# A nanobody against an AlpA family phage regulatory protein

The target, an AlpA family phage regulatory protein from a Betaproteobacteria bacterium, had the sequence: MGHIGPAERRAQAANIAELERLATQIAELRDRAAEEQQRLLRLPEVLRIVGLSRSEWYRQISLGRAPRPVPLGEKVRAWVQSEIQVFIKARIAERDARPNQ

The starting binder, a nanobody (VHH), had the sequence: DVQLVESGGGLVQPGGSLRLSCAASGRTFVNRIMGWFRQAPGKEREFVVAISLDGKTKDAVSLEGRFTISRDNAKNTVYLQINSLRPEDTAVYYCASSRRQFFLDELSESQFDYWGQGTLVTVSS

Predicted structure:
């Protein structure tokens, strides 16, 4: 207050307001991303994402290497998107852990 | 060469809490369900709790939620938090690792192929 003039105070307030606006935008983007991670995906989309045939996808599930579907109550099955991402990361980790020998 | 190594066991009073750690390696930890079993004197080894690759957990119903498992993927470490300790919790606690990555149902001792040597927890009066 006593050390800075009115123009400098206005500039500081504008900078603070801009930072608050950006922080709000970042928070909104984070919220949308979290909601997308909870999205339920149907089989055609899952197969497109993981790059597997239907039979291979179900084989991975039977081996305990892929997530089980969430039943939707009408003999319709879906998968949680975040769990599909864990599956992908696990396959990448298997590649990266393999000895080249 | 690198196995599962439990630590944090010891003597505790009833009603107390204890946190066990299990140091694992990439081969015994990465993409694996991790679990804890225990064996009390004169009893068979029993399932305590397990955690899947995606962080879901399952515990033995008889333990009334007093046992909580967690994992730190960056450190290849699994933890067991034991609360409200009772004399019947006295046992050797074993860390174990399974080839299974997801779903925790129908887990049995035979599903785990890597085992630690155990750490003793004694709950004294």
């Amino acid at each position: 207050m006593g050390h800075i003039g009115p123009a400098e105070r206005r500039a500081q307030a504008a900078n603070i307001a801009e930072l608050e606006r950006l922080a709000t935008q970042i928070a909104e983007l984070r919220d949308r991303a979290a909601e997308e991670q909870q999205r339920l995906l149907r089989l055609p989309e899952v197969l497109r994402i993981v790059g597997l045939s239907r039979s291979e996808w179900y084989r991975q599930i039977s081996l305990g290497r892929a997530p089980r579907p969430v039943p939707l109550g009408e003999k319709v099955r879906a998968w949680v998107q975040s769990e599909i991402q864990v599956f992908i990361k696990a396959r990448i980790a298997e590649r990266d852990a393999r000895p080249n020998q | 060469d690198v196995q599962l190594v439990e630590s944090g066991g010891g003597l505790v009073q009833p009603g107390g809490s204890l946190r066990l750690s299990c140091a694992a390696s990439g081969r015994t930890f990465v993409n694996r369900i991790m679990g804890w079993f225990r064996q009390a004197p004169g009893k068979e080894r029993e399932f305590v709790v397990a955690i899947s690759l995606d962080g879901k957990t399952k515990d033995a119903v008889s333990l009334e939620g007093r046992f909580t498992i967690s994992r730190d993927n960056a450190k290849n470490t699994v933890y067991l938090q034991i609360n409200s300790l009772r004399p019947e919790d006295t046992a050797v606690y074993y860390c174990a690792s399974s080839r299974r990555q997801f779903f925790l149902d129908e887990l049995s001792e035979s599903q785990f192929d890597y085992w630690g040597q155990g750490t003793l927890v004694t709950v004294s009066s």

The site comprised a target loop, Gly64 to Arg68, the helical residues just before it, and a helical face running from Glu83 to Ala97. The binder's CDR3 lay against the loop, while CDR1 and CDR2 met the helical face. Residues are numbered sequentially along each chain, without an antibody numbering scheme. All structures and binding changes described here were computed, and none was observed experimentally. Each design was made from, and compared with, the best so far, called the baseline.

## CDR1 and the groove between loop and helix

With Asn31Trp + Phe102Leu, the binder was predicted to grip the target far more loosely than the starting design. Binder Asn31 had rested on target Ala90 and hydrogen-bonded to its backbone. Binder Phe102 had lain between the target's loop (Arg65, Ala66, Pro67) and helix (Val86, Phe87), with a backbone hydrogen bond to Gly64. The variant had no reliable pose, and either the bulky tryptophan or the smaller leucine could have been responsible.

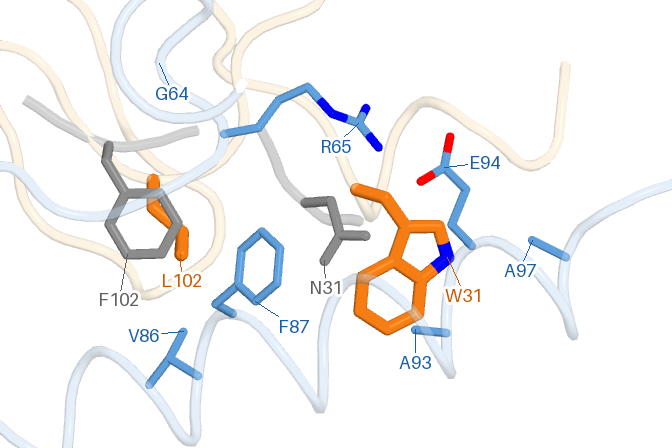
Asn31Trp + Phe102Leu near target Gly64, Val86, Phe87 and Glu94, with old side chains gray, new ones orange and target residues blue. Dashes in these pictures mark polar contacts in a single prediction; some don't hold up in repeat predictions, and the text doesn't count them.

Versus the baseline, Leu53Thr + Phe102Ile was expected to bind far worse. Binder Leu53 had made a hydrophobic contact with target Val86, for which threonine is shorter and more polar, while isoleucine lacks the flat ring of Phe102. The binder could not be placed with confidence, and the two effects could not be separated.

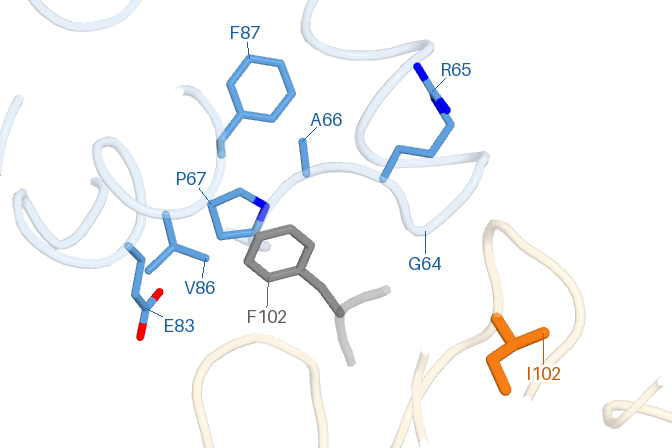
Phe102Ile, laid onto the baseline pose, near target Pro67, Val86 and Phe87.

Asn31Ala outperformed the baseline in predicted binding and replaced it. The binder gave up its hydrogen bond to target Ala90, but Ala31 settled against Glu94, and neighbouring binder Val30 gained contact with target Ala93 and Ala97. The smaller side chain probably let CDR1 sit closer to the helix, whose alanines offer a low, nonpolar surface.

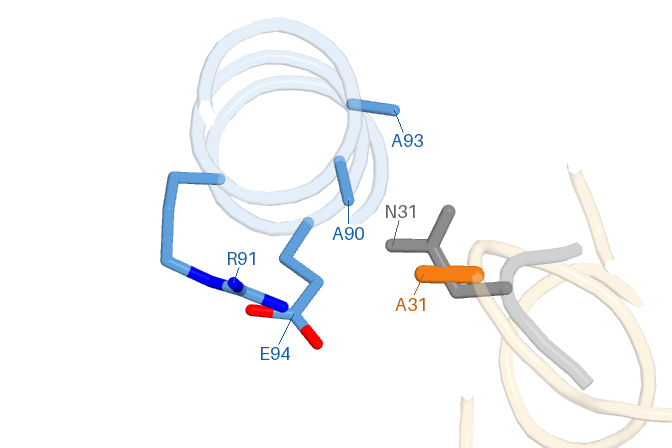
Asn31Ala beside target Ala90, Ala93 and Glu94.

Modelled binding deteriorated sharply after Phe102Pro, and no dependable pose emerged. Proline removes the aromatic ring, restricts the backbone and lacks an amide hydrogen. It may therefore have disturbed both the packing against target Val86 and Phe87 and the backbone pairing with Gly64.

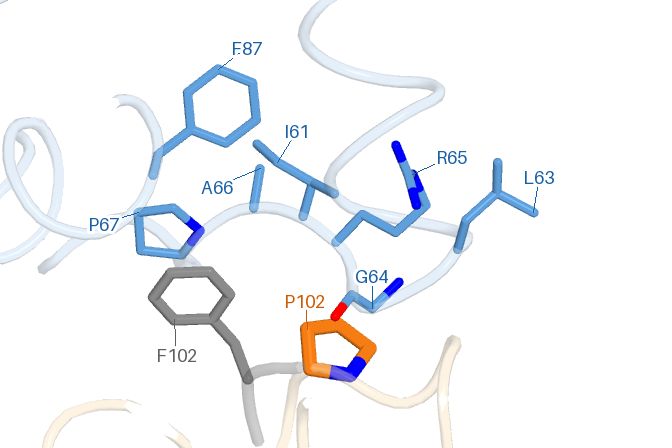
Phe102Pro, laid onto the baseline pose, near target Gly64, Pro67 and Phe87.

Once Val30Ser was made, the predicted grip loosened. Where binder Val30 had packed against target Ala93 and Ala97, serine only grazed them, and binder Phe102 also lost contact with target Phe87. The alanine methyl groups offer nothing to a hydroxyl, which suggested that this patch preferred a nonpolar partner.

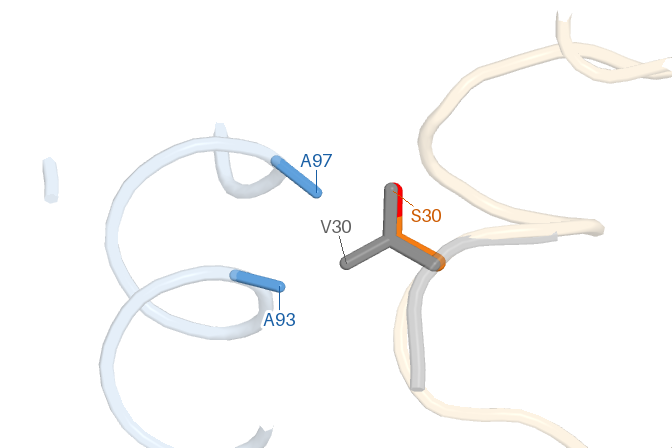
Val30Ser beside target Ala93 and Ala97, with the baseline binder laid onto the new pose.

## CDR2 and the CDR3 residues along the target loop

Leu53Ala + Asp54Thr + Phe103Leu was computed to bind worse than the baseline. Binder Leu53 and Asp54 had both leaned on target Val86, and binder Phe103 had covered target Ile61, Gly64 and Arg68. Shrinking two hydrophobic side chains plausibly thinned both patches, but the pose was uncertain and no single mutation could be blamed.

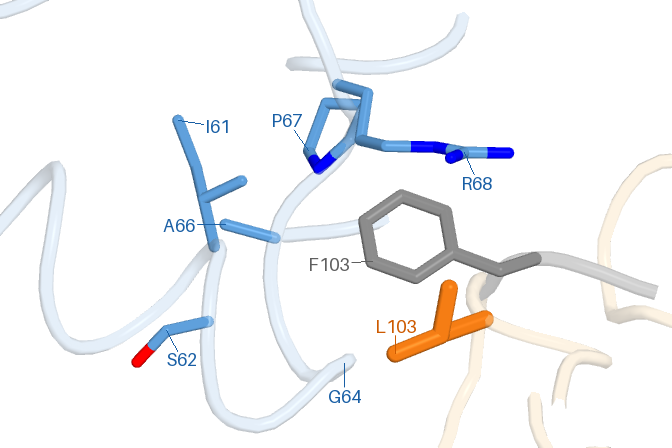
Phe103Leu near target Ile61, Gly64 and Arg68.

Lys56Tyr + Asp105Tyr fell far short of the baseline in the predictions. Binder Lys56 had formed a salt bridge with target Glu83, and binder Asp105 another with target Arg68. Neutral tyrosines can reproduce neither charge pair, a likely reason that no credible pose was found, although the share of each remained unknown.

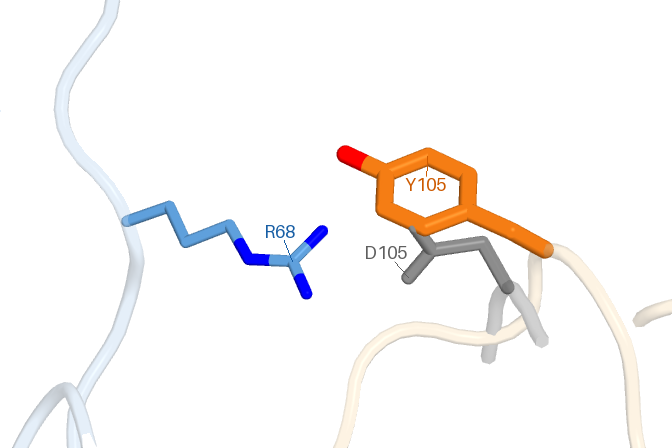
Asp105Tyr, laid onto the baseline pose, beside target Arg68.

Predicted binding dropped steeply after Phe102Ile, this time made alone. The mutation was thus sufficient to leave the binder without a trustworthy pose. Since isoleucine is also hydrophobic, the groove between target Pro67 and Phe87 seemed to need the reach and flat shape of the ring as well.

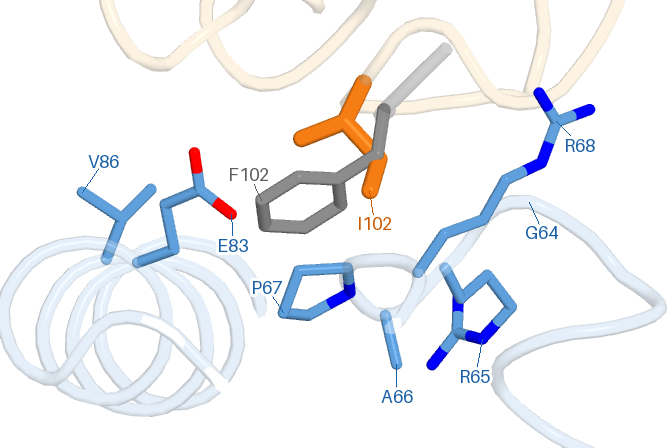
Phe102Ile, laid onto the baseline pose, near target Arg65, Pro67 and Val86.

With Phe103Asn, the binder was expected to hold the target far more weakly, and its placement became uncertain. The binder's ring had lain over target Ile61, Gly64 and Arg68. A glycine leaves the backbone open to a flat side chain, and a small polar amide would probably cover this surface poorly.

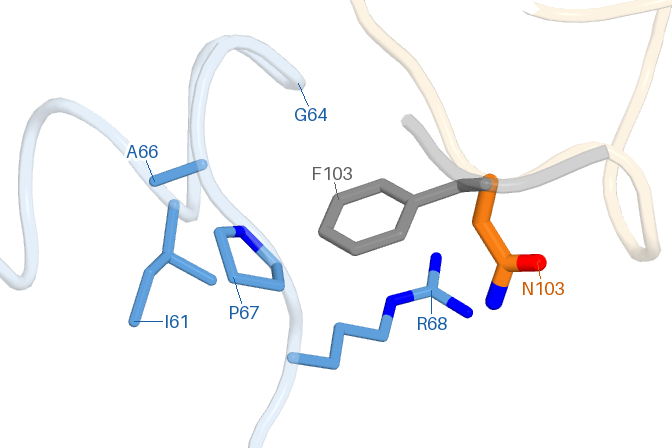
Phe103Asn, laid onto the baseline pose, near target Ile61, Gly64 and Arg68.

Phe103Asp was likewise modelled as binding far worse than the baseline, again without a convincing pose. A carboxylate might in principle have paired with target Arg68, but any such benefit did not offset the loss of the ring. Both replacements pointed to a preference for a large, mostly nonpolar side chain at binder position 103.

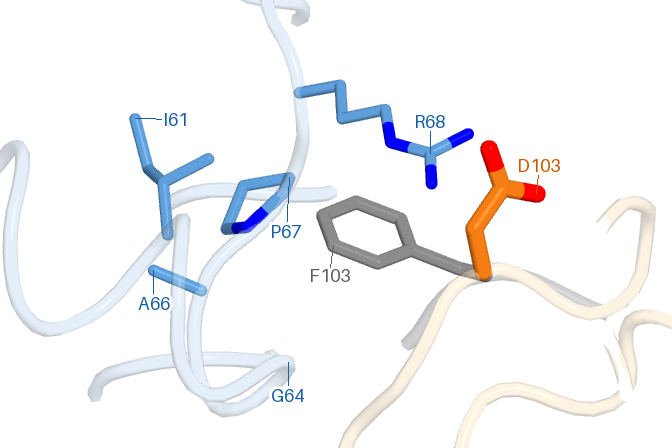
Phe103Asp, laid onto the baseline pose, near target Ile61, Gly64 and Arg68.

Leu53Trp + Lys56Arg + Gln101Asn underperformed the baseline in computed binding. Binder Gln101 had paired its backbone with target Gly64, packed against Arg65 and hydrogen-bonded to Arg91 and Glu94. Asparagine may have been too short to span these, tryptophan may have crowded target Val86, or arginine may have altered the salt bridge to Glu83. The pose was too doubtful to decide among these explanations.

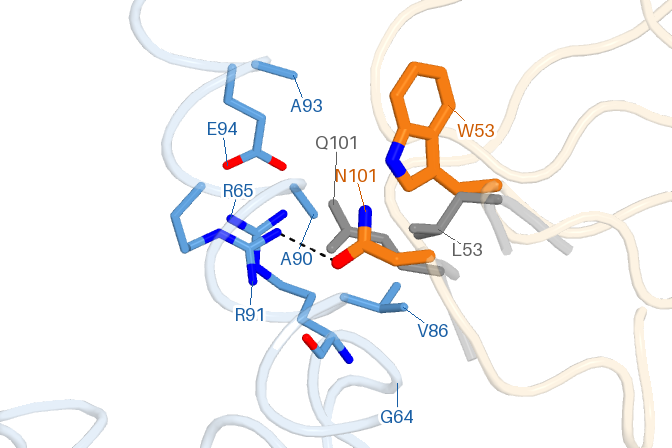
Gln101Asn + Leu53Trp near target Arg65, Val86, Arg91 and Glu94.

Predicted binding declined greatly after Phe102Val + Phe103Tyr, and the binder found no secure position. Tyrosine retained a ring for the surface around target Gly64, whereas valine removed the one reaching Val86 and Phe87. Given the isoleucine result, valine was the likelier cause, though tyrosine was not tested alone.

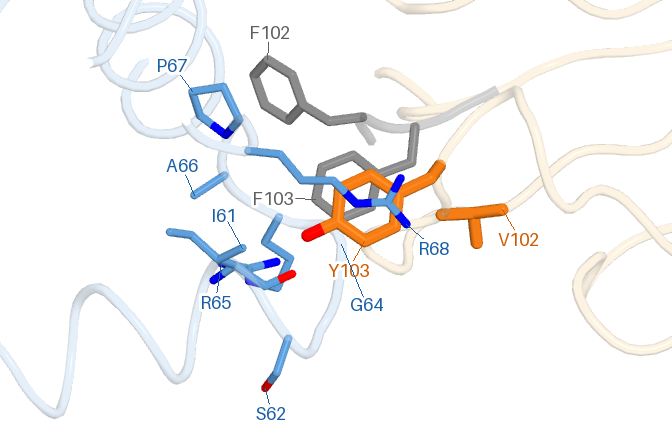
Phe102Val + Phe103Tyr, laid onto the baseline pose, near target Ile61, Gly64, Pro67 and Arg68.

Once Asp54Asn + Phe102Asn was introduced, the modelled grip was far looser, with no well-defined pose. Asp54Asn kept the size of a binder residue touching target Val86 and removed its charge. Phe102Asn put a small polar group where the ring had filled a largely hydrophobic groove, and was probably the more damaging change.

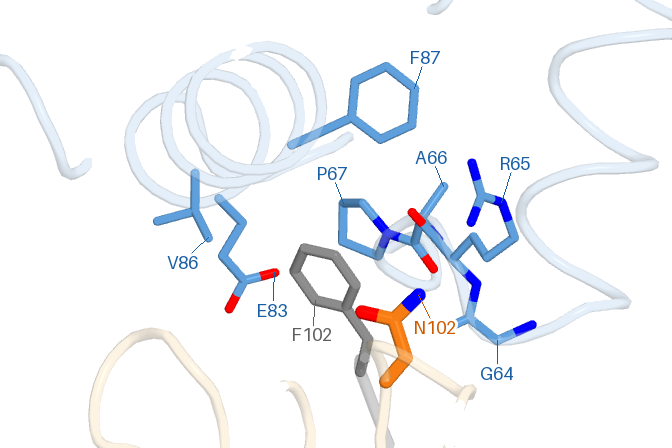
Phe102Asn, laid onto the baseline pose, near target Pro67, Val86 and Phe87.

## The flanks of CDR3 and CDR2

Arg99Pro + Arg100Leu was predicted to bind far better and became the baseline. Binder position 99 had no persistent target contact before or after, and Leu100 only brushed target Leu63 and Gly64, whereas Arg100 had packed on Gly64. Binder Leu104 gained contact with Gly64, but Phe103 lost it, and the Val30 contact with target Ala97 and the Ala31 contact with Glu94 also disappeared.

These contacts did not explain the gain. Proline may have stiffened CDR3 in a suitable shape, or removing the arginines may have eased repulsion from the target's Arg65, Arg68 and Arg91. Neither mutation was isolated.

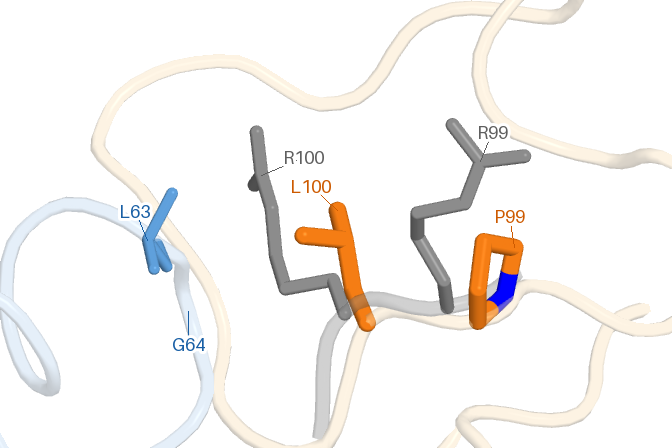
Arg99Pro + Arg100Leu with target Leu63 and Gly64.

Thr57Phe + Leu104Arg + Gln111Asn ranked far below the new baseline in predicted binding. Binder positions 57 and 111 made no lasting target contact in either form. Where Leu104 had rested on target Gly64, Arg104 hydrogen-bonded to the backbone of Arg68 and Pro69, near the like charge of Arg68, and formed a salt bridge with Glu83. The pose shifted, and although CDR1 gained contact with target Glu94 and Ala97, binder Lys56 lost its salt bridge to Glu83 and Gln101 its backbone bond to Gly64. Those losses may have outweighed the new contacts, but could not be assigned to one mutation.

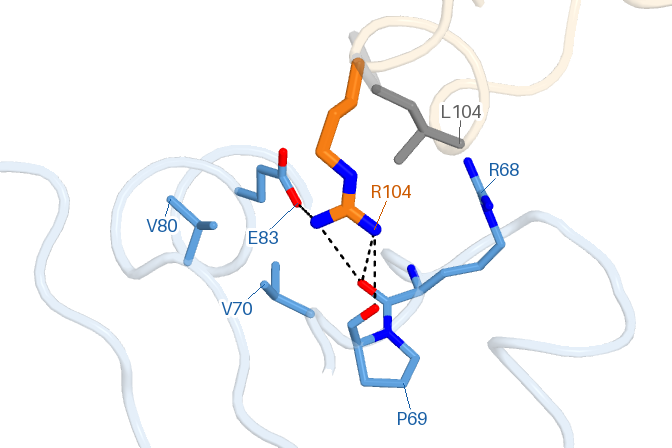
Leu104Arg near target Arg68, Pro69 and Glu83, with the baseline binder laid onto the new pose.

Computed binding weakened after Ser52Asn. Neither side chain at this binder position touched the target consistently. Binder Val30 regained target Ala97, and Asp54 no longer lay near the like-charged Glu83, so the contacts did not account for the decline. An effect on the shape of CDR2 was possible.

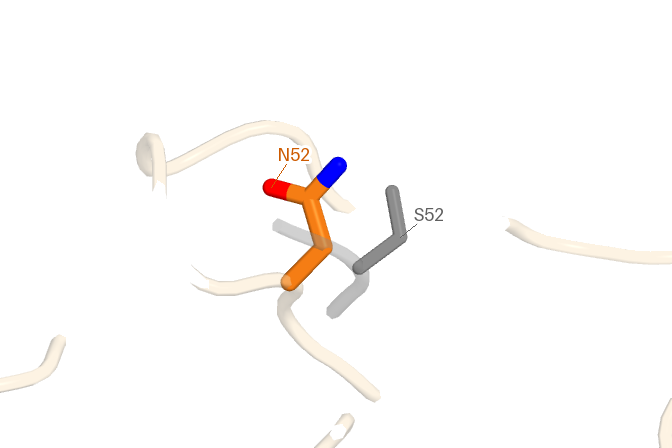
Ser52Asn, with no target residue close enough to be drawn.

With Leu100Met + Phe103Trp + Leu104Arg, the binder was predicted to grip more tightly than the baseline, and the mutations were kept. Met100 packed against target Gly64, which leucine had only skimmed, while Trp103, like the phenylalanine before it, lightly touched Arg68. Arg104 traded leucine's Gly64 contact for hydrogen bonds to the backbone of target Ile61 and Ser62, though it lay near the positive Arg68.

Elsewhere, binder Val30 regained target Ala97, and Asp54 moved clear of Glu83. Binder Gln101 gained Ala90 but lost Arg65 and its hydrogen bond to Glu94. Backbone carbonyls at the end of a helix are good partners for arginine, which may have helped. However, Leu104Arg had also appeared in a much poorer design, and none of these mutations could be credited alone.

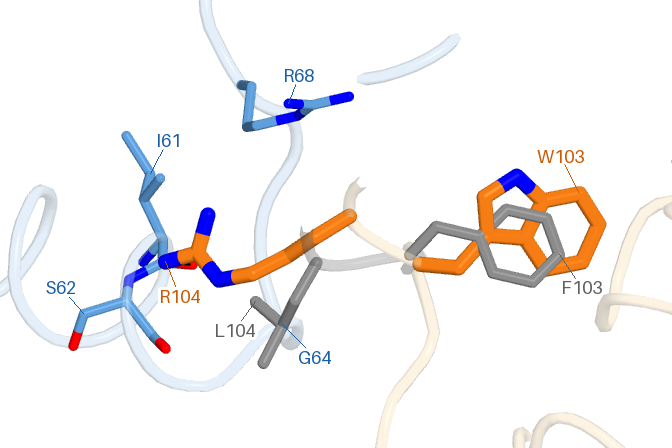
Phe103Trp + Leu104Arg near target Ile61, Ser62, Gly64 and Arg68.

## The interface as a whole

The best design carried Asn31Ala + Arg99Pro + Arg100Met + Phe103Trp + Leu104Arg and had the sequence: DVQLVESGGGLVQPGGSLRLSCAASGRTFVARIMGWFRQAPGKEREFVVAISLDGKTKDAVSLEGRFTISRDNAKNTVYLQINSLRPEDTAVYYCASSPMQFWRDELSESQFDYWGQGTLVTVSS

Its interface was modelled with confidence, and it was predicted to bind far better than the starting nanobody.

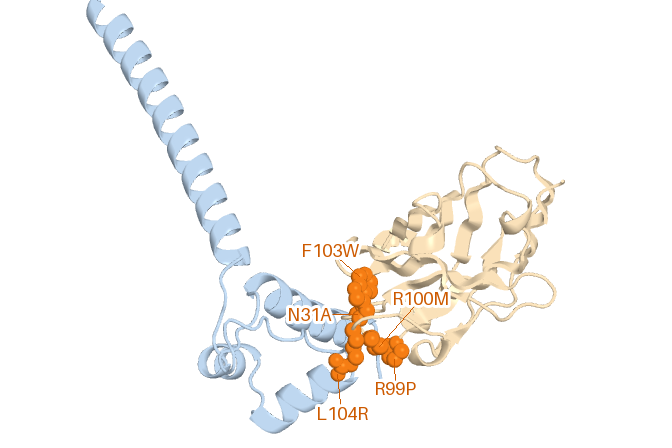
The final complex, with the target pale blue, the binder pale orange and side chains that differ from the start as orange spheres.

The predictions favored a binder anchored by Phe102 between the target's Arg65 to Pro67 and its Val86 and Phe87, with the backbone of binder residues 101 and 102 bonded to Gly64. Every design that put an aliphatic residue, proline or asparagine at 102 fared far worse. Position 103 appeared to need a large aromatic side chain, and small polar ones were strongly disfavored. Against the target's alanine-rich helix, the predictions preferred nonpolar valine to serine at binder position 30 and small alanine to asparagine at 31.

Less certain, because they came from combined mutations, were the preferences for keeping binder Leu53 on target Val86, Gln101 reaching Arg91, and the salt bridges from Lys56 to Glu83 and Asp105 to Arg68. The same caution applied to proline at 99, a nonpolar residue at 100, and arginine at 104 when directed toward the backbone of Ile61 and Ser62. The changes to avoid were those that removed either CDR3 ring, gave up the salt bridges, placed asparagine at 52, or pulled CDR3 from its backbone pairing with Gly64.